The target is a bacterial prolyl-tRNA synthetase associated domain-containing protein.

Target sequence: MAGLKSGGGSEDPPYTGFAPINNAPVDPAPHVYAALDALGIRYERYEHPPVFTAGEAAAHWAPLRATAIKNLFLRNKKGNRHYLVILEVSKAADLRQIVKLVEDDRLSFGSPERLMNELGLTPGSVSPFGLINDDDGSVRVLVDADLRGQERLIFHPNINTASVVISWADLEKFFASRRNRISVVDIA

Starting minibinder sequence: MTDEEAKEAALWLLQQANEANISPEALVRELFDDDGFDDDDDDYFKKAARFLIKMFGIDAEFR

The two are predicted to dock like this:
Amino acid sequence: MAGLKSGGGSEDPPYTGFAPINNAPVDPAPHVYAALDALGIRYERYEHPPVFTAGEAAAHWAPLRATAIKNLFLRNKKGNRHYLVILEVSKAADLRQIVKLVEDDRLSFGSPERLMNELGLTPGSVSPFGLINDDDGSVRVLVDADLRGQERLIFHPNINTASVVISWADLEKFFASRRNRISVVDIA
Amino acid sequence: MTDEEAKEAALWLLQQANEANISPEALVRELFDDDGFDDDDDDYFKKAARFLIKMFGIDAEFR
């Protein structure tokens, strides 16, 4: 008996029943939906197989006619400041420009450990909605000005098996509900 | 850090760089900067960079 291994499950995502959320595996998307609902924000939501990059997601979602977004999680040289940069997938993020915009020494990408510690997110699921996990408002958000006024922006709801389409106006409403420092900037 | 851990770190950083339109060569240059970072992540970055050099066959001058 000790040498037996359980077989690997190959089923579709397990649905374990109708148990209250406190008895189910942690799924971050319902917490995102609840936060948006509490703010009176309208959003479209979609479920899909996992996607791991913004480029991969953009190709998959082209028929939705929404602006595909990429979310970069950065840290400074000292490791005591973290940034979330939000821009259209087609644009390049110049980290040295961003360093000047935030008046820091040097920026690089945050590790998965830092991402989990600061935003409660895993690789492939980076999202502005991770701010619901940042009670102290410690992560600073930079949003590309090119997103301003757009009606259809697509983000993950903290999990890479779902997507949310939301307007710029409603994204601003979500940001206004957070303690975080949020700046709209020109990312060239 | 084990070879598997360095691979995982390298793949994560490569994914992030791709999202920022940064080439693997440019990423390695950034991670191998002698100025470094002020915490234990500096070792993480340099070990990941060495794995990327092997993976992509990047010019040995980065070693």

Every structure and outcome here comes from computation, with no measured affinity behind it.

The first mutant is L13->R + E30->D + D39->E. In the starting binder, L13 rests against target F109, E30 pairs with target R106, and D39 forms salt bridges to target R75 and R114. The mutant ranks lower, and its placement is too uncertain to assign contacts. Putting a charge beside a phenyl ring may be costly, as may changing the reach of two acids.

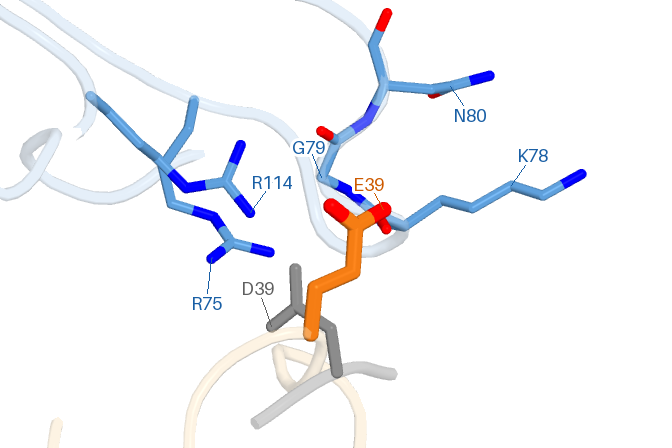
D39->E, overlaid on the earlier pose near target R75 and R114, with the old side chain gray, the new one orange and target residues blue. The close-ups each come from a single predicted structure, whose polar contacts are dashed; only those that persist from model to model count as bonds in the text.

D33->F + F45->L replaces an acid in helix 2 that pairs with target R106 and a ring in helix 3 that lies against target R75. The predicted effect is negative. No reliable binding arrangement emerges, though the loss of either a salt bridge or a flat surface beside arginine could explain the decline.

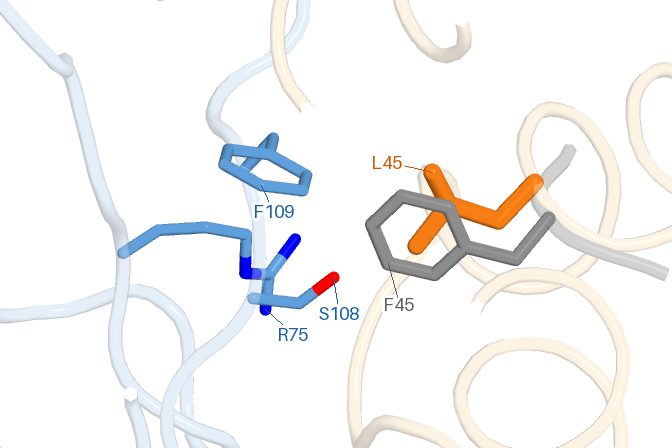
F45->L beside target R75, S108 and F109.

In Q16->E + A17->K + E30->F, the first two positions touch target F109 from helix 1, while the third engages target R106. This mutant is expected to be a weaker binder, and it cannot be placed with confidence. Two new charges probably suit F109 poorly, and phenylalanine cannot replace the salt bridge.

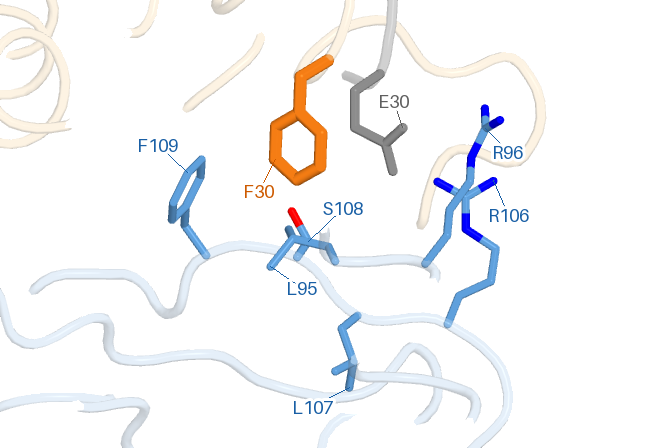
E30->F near target R106, S108 and F109.

Next comes E19->A + D34->F + D41->E. Binder E19 contacts target T53, A54 and K70, loop residue D34 has no lasting partner, and D41 pairs with target R75 and R114. The mutant ranks far higher and becomes the running best.

The binder shifts on the target. Its A19 nestles against target K70 and L72 and forms a backbone hydrogen bond with target A93. Binder F34 covers target R75, K77, R106 and S108, while E41 keeps both salt bridges. Binder Q16 and N18 gain hydrogen bonds to target F73 and K70, respectively, though A20 and I22 draw away from target F109. Plausibly, alanine lets helix 1 sit closer and the new ring buries the long stems of the basic side chains, but the contributions cannot be separated.

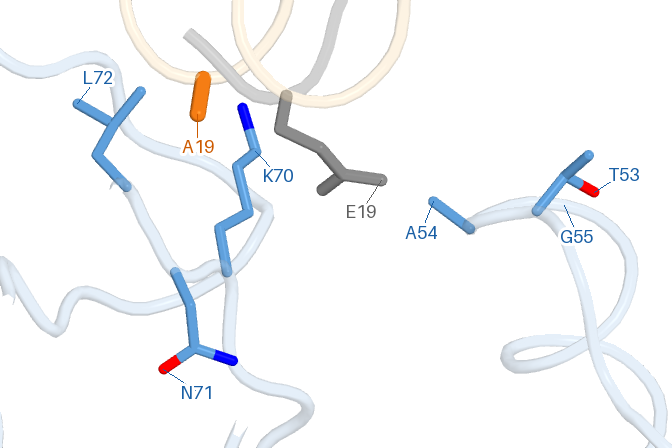
E19->A among target T53, A54, K70 and L72.

F34->M + E41->D alters the ring spread over target R75, K77, R106 and S108 and shortens the acid bridging target R75 and R114. It is predicted to impair binding greatly. Binder M34 touches only target S108, and neighbouring D35 loses its salt bridge to target K77. Since D41 retains both arginine partners, the missing ring is the likelier cause.

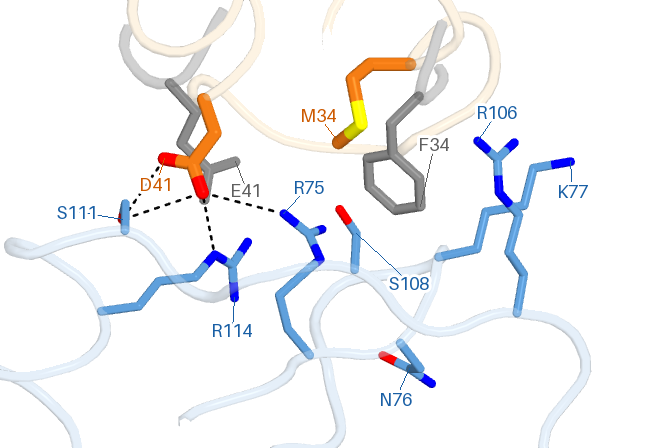
E41->D and F34->M with target R75, K77, R106, S108 and R114.

With L13->I + E41->Q, a binder leucine against target F109 becomes beta-branched, and the partner of target R75 and R114 loses its charge. The mutant ranks far lower, with no dependable model of the complex. Weaker electrostatic attraction is a reasonable suspect, although isoleucine may also fit helix 1 less well.

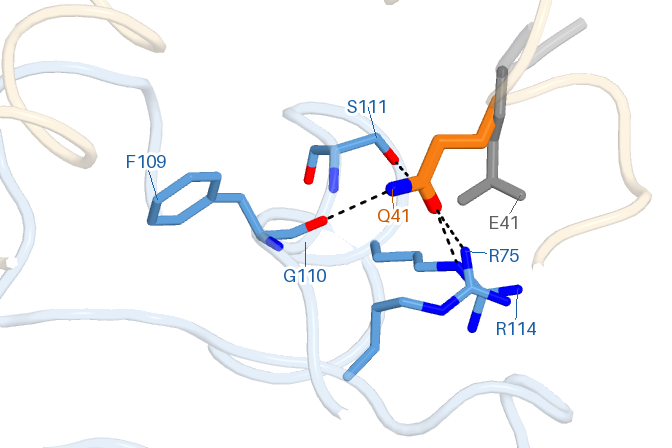
E41->Q near target R75, S111 and R114.

A20->G + G36->T + E41->I changes an alanine touching target L72 and L95, a loop glycine whose backbone bonds to target R75, and the same bridging glutamate. The predicted effect is strongly negative, and the binder's position is unresolved. Each mutation has a possible cost: glycine removes a methyl group and loosens helices, threonine restricts the loop, and isoleucine cannot pair with arginine.

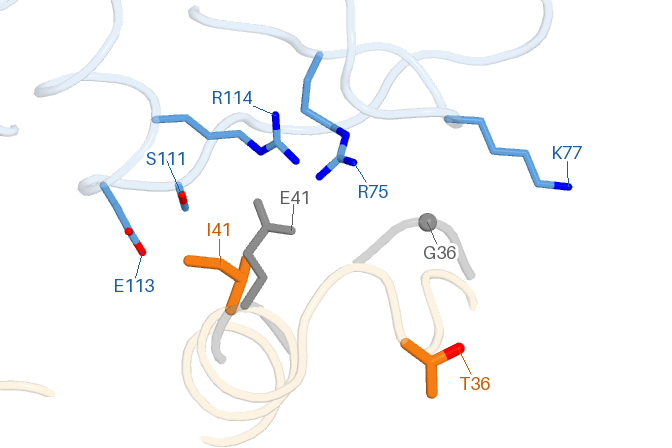
E41->I and G36->T, overlaid on the earlier pose near target R75, K77 and R114.

Binder N18 hydrogen-bonds to target K70, and F45 now lies against target F109 and S111. Mutating them as N18->Y + F45->M gives a design expected to be a weaker binder. Y18 only grazes target K70 and A92, and M45 keeps target S111 but loses F109. The drop may reflect the missing hydrogen bond, the missing contact between rings, or both.

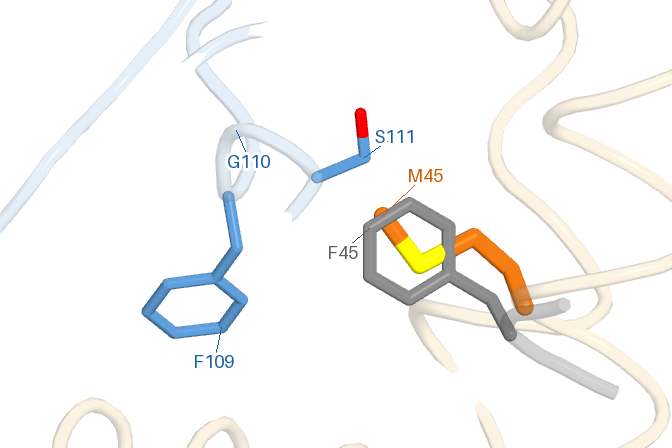
F45->M beside target F109, G110 and S111.

N18->L + G36->S + Y44->S affects the binder's hydrogen bonds to target K70 and R75, along with a tyrosine resting on target P112. The mutant ranks lower. L18 finds no consistent partner, S36 scarcely reaches target R75, and S44 bonds to target E113 instead of covering the proline. Binder F34 and D35 also lose target K77, suggesting that the loop sits better with glycine.

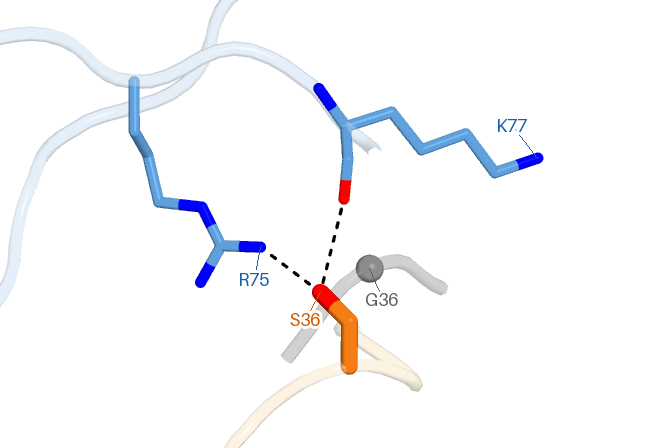
G36->S near target R75 and K77.

Q16->I + Y44->L replaces a glutamine that touches target L72 and F109 and bonds to the backbone of target F73, as well as the ring on target P112. It is predicted to impair binding severely, and no trustworthy contacts can be read. Isoleucine has no side-chain amide to offer the target strand, which may matter more than its added hydrophobicity.

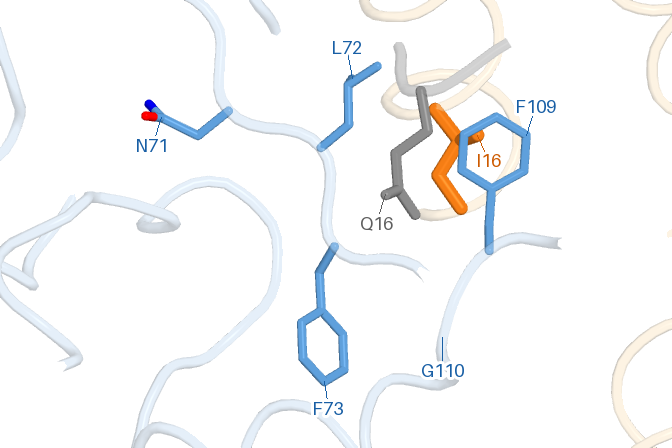
Q16->I among target N71, L72, F73 and F109.

The mutations L27->M + L31->K + F45->G all border target F109: binder L27 and F45 lie against it, and L31 brushes it. This design is expected to be a much weaker binder. Its placement is uncertain, but deleting a ring and adding a charge could disrupt both the hydrophobic contact and the binder's own fold.

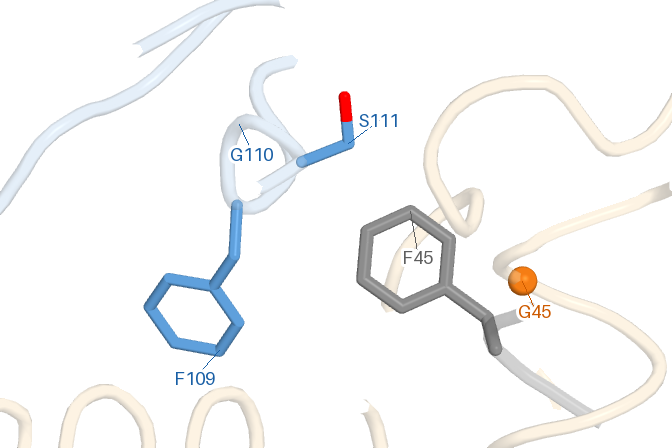
F45->G beside target F109, G110 and S111.

L27->M + L31->D + F37->I revisits the two leucines near target F109 and changes a loop ring that lightly touches target R75, S108 and F109. The predicted effect is negative and large. M27 still meets target F109, D31 makes no stable contact, and I37 just reaches target R75. Binder E30 loses its bonds to target R106 and S108, so the peripheral L31 and F37 may help hold helix 2 in place.

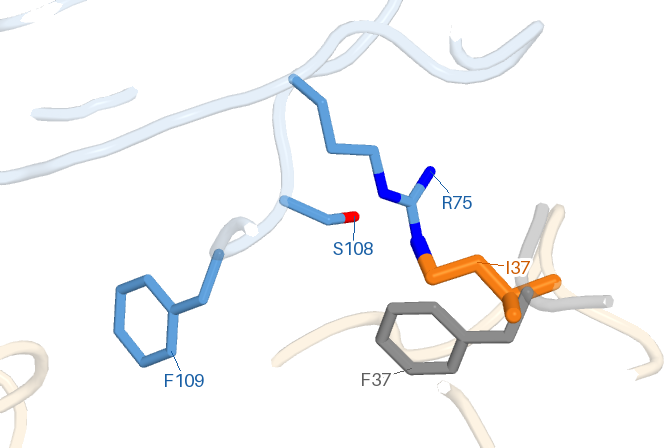
F37->I near target R75, S108 and F109.

In Q15->Y + A19->N, the original glutamine bonds to the backbone of target F52, and the alanine sits against target K70, L72 and A93. The mutant ranks far lower. Y15 makes only glancing contact with target G124. N19 gains hydrogen bonds to target K70 and N71 but loses the backbone bond to target A93, and binder N18 releases target K70. The new bonds apparently do not compensate for those lost.

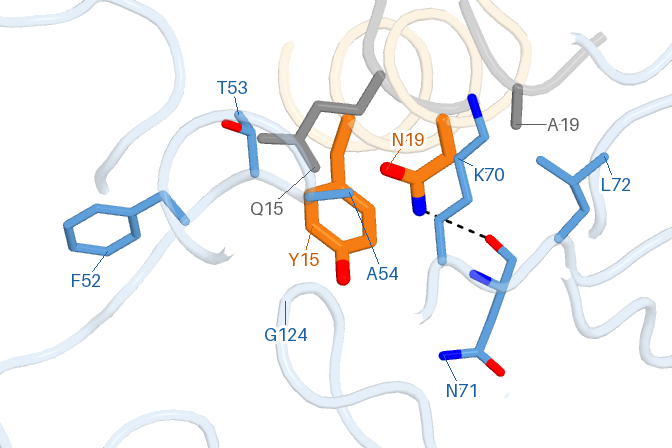
A19->N and Q15->Y with target F52, K70, N71, L72 and G124.

W12->F + A19->L + I22->M shrinks a ring covering target S111, P112, L115 and P123, enlarges the alanine by target K70 and L72, and changes a loop residue at the fringe of target L95 and F109. It is predicted to impair binding sharply. M22 settles against target F109, but F12 keeps only the prolines, and L19 loses target L72 and A93. Binder L13, Q16 and N18 also shed contacts, as though leucine displaces helix 1.

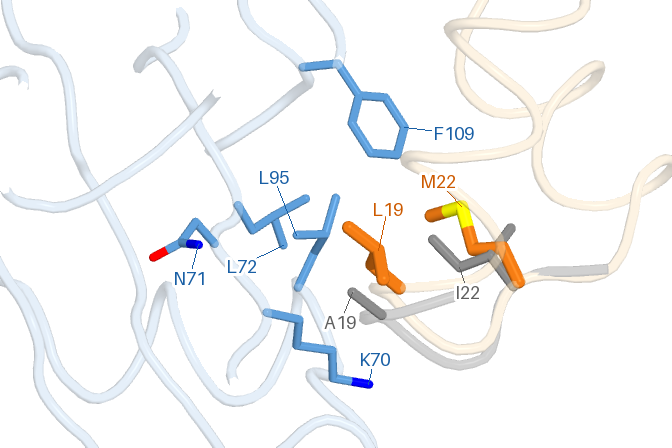
A19->L and I22->M with target K70, L72, L95 and F109.

A19->F + E41->Q puts a ring at the position facing target K70, L72 and A93 and neutralizes the acid at target R75 and R114. The result is expected to be a far weaker binder. F19 preserves the bond to target A93 but leaves L72, while binder Q15 and N18 lose their hydrogen bonds. Q41 still hydrogen-bonds to both target arginines, without the charge pairing. Crowding and reduced attraction could both contribute.

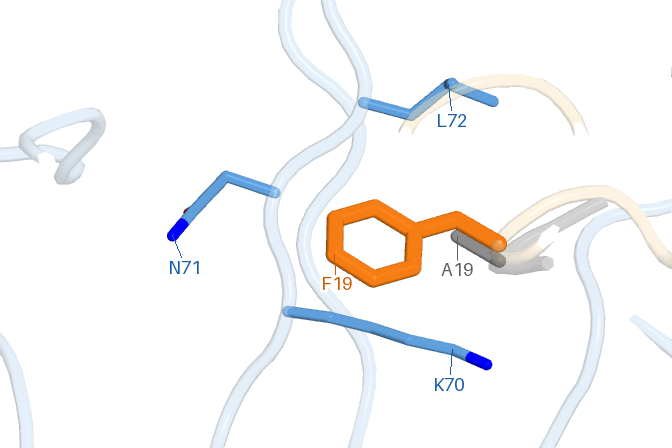
A19->F beside target K70, N71 and L72.

I22->M + D33->E changes two residues with only marginal contacts, the first with target L95 and F109 and the second with target R106. The predicted effect is positive, making this the running best. M22 lies against both hydrophobic residues, binder A20 regains target F109, and Q16 adds a bond to the backbone of target N71. E33 has no regular partner, which points to methionine's flexible reach, although neither mutation is tested alone. The earlier failure with M22 may therefore stem from the accompanying mutations.

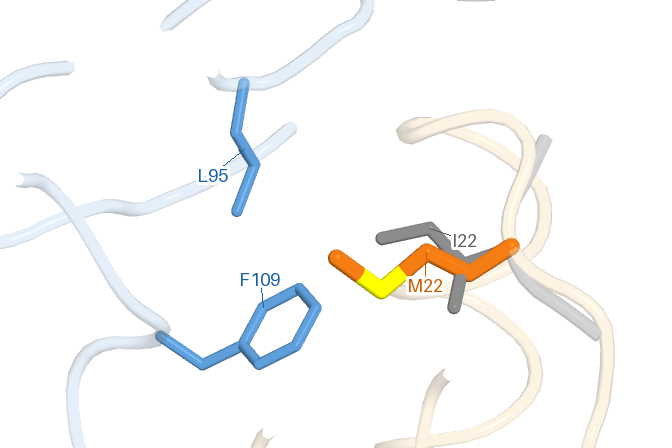
I22->M next to target L95 and F109.

W12->F + Y44->A reduces two binder side chains that meet at target P112, the tryptophan also covering target S111, L115 and P123. The mutant ranks lower. F12 keeps all those partners except S111, A44 falls out of contact, and binder F45 loses target F109. This proline-rich patch seems to favor broad aromatic cover.

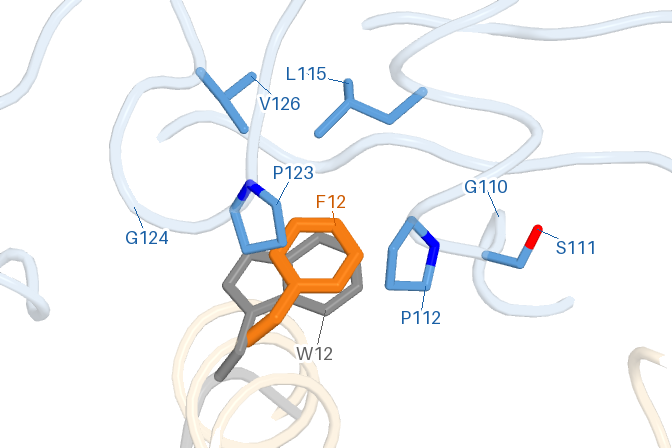
W12->F among target S111, P112, L115 and P123.

For N21->T + L27->I + F45->Y, the original residues touch target A92, target F109, and target F109 and S111, respectively. The mutant is predicted to impair binding substantially. T21 keeps its partner, and Y45 gains hydrogen bonds to the backbone of target F109 and G110. However, I27 hardly reaches target F109, binder A20 loses target L95 and F109, and N18 trades its bond to target K70 for a backbone one. Looser hydrophobic packing probably outweighs the added polar contacts.

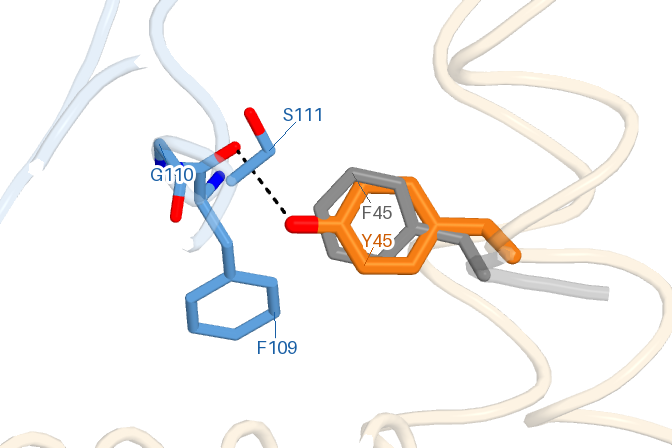
F45->Y beside target F109, G110 and S111.

The best design overall carries E19->A + I22->M + D33->E + D34->F + D41->E. It ranks far higher than the start, and its interface is confidently predicted.

Final sequence: MTDEEAKEAALWLLQQANAANMSPEALVRELFEFDGFDDDEDDYFKKAARFLIKMFGIDAEFR

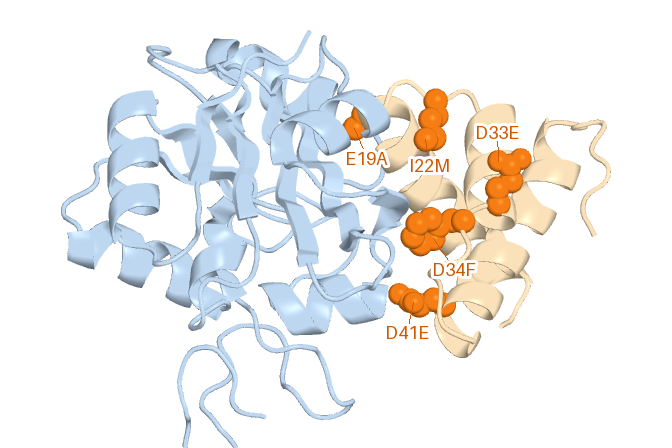
The final complex, with the target pale blue, the binder pale orange and side chains that differ from the start as orange spheres.

The predictions favor a binder that surrounds target L72, L95 and F109 with close-fitting nonpolar groups, here L13, A20, M22, L27 and F45. Along helix 1, they favor a small residue at position 19 and amides at 15, 16 and 18, which bond to the target backbone and to target K70. Large rings at binder positions 12 and 44 suit the patch around target P112. The target's basic face is best met by an aromatic ring at 34, glycine at 36, and acids at 30, 35 and 41, pairing with target R106, K77 and the R75/R114 pair, respectively.

Because mutations are made in groups, these preferences remain inferences. The predictions argue against enlarging position 19, neutralizing position 41, shrinking the aromatic contacts, placing charges beside target F109, or giving up hydrophobic packing for extra hydrogen bonds.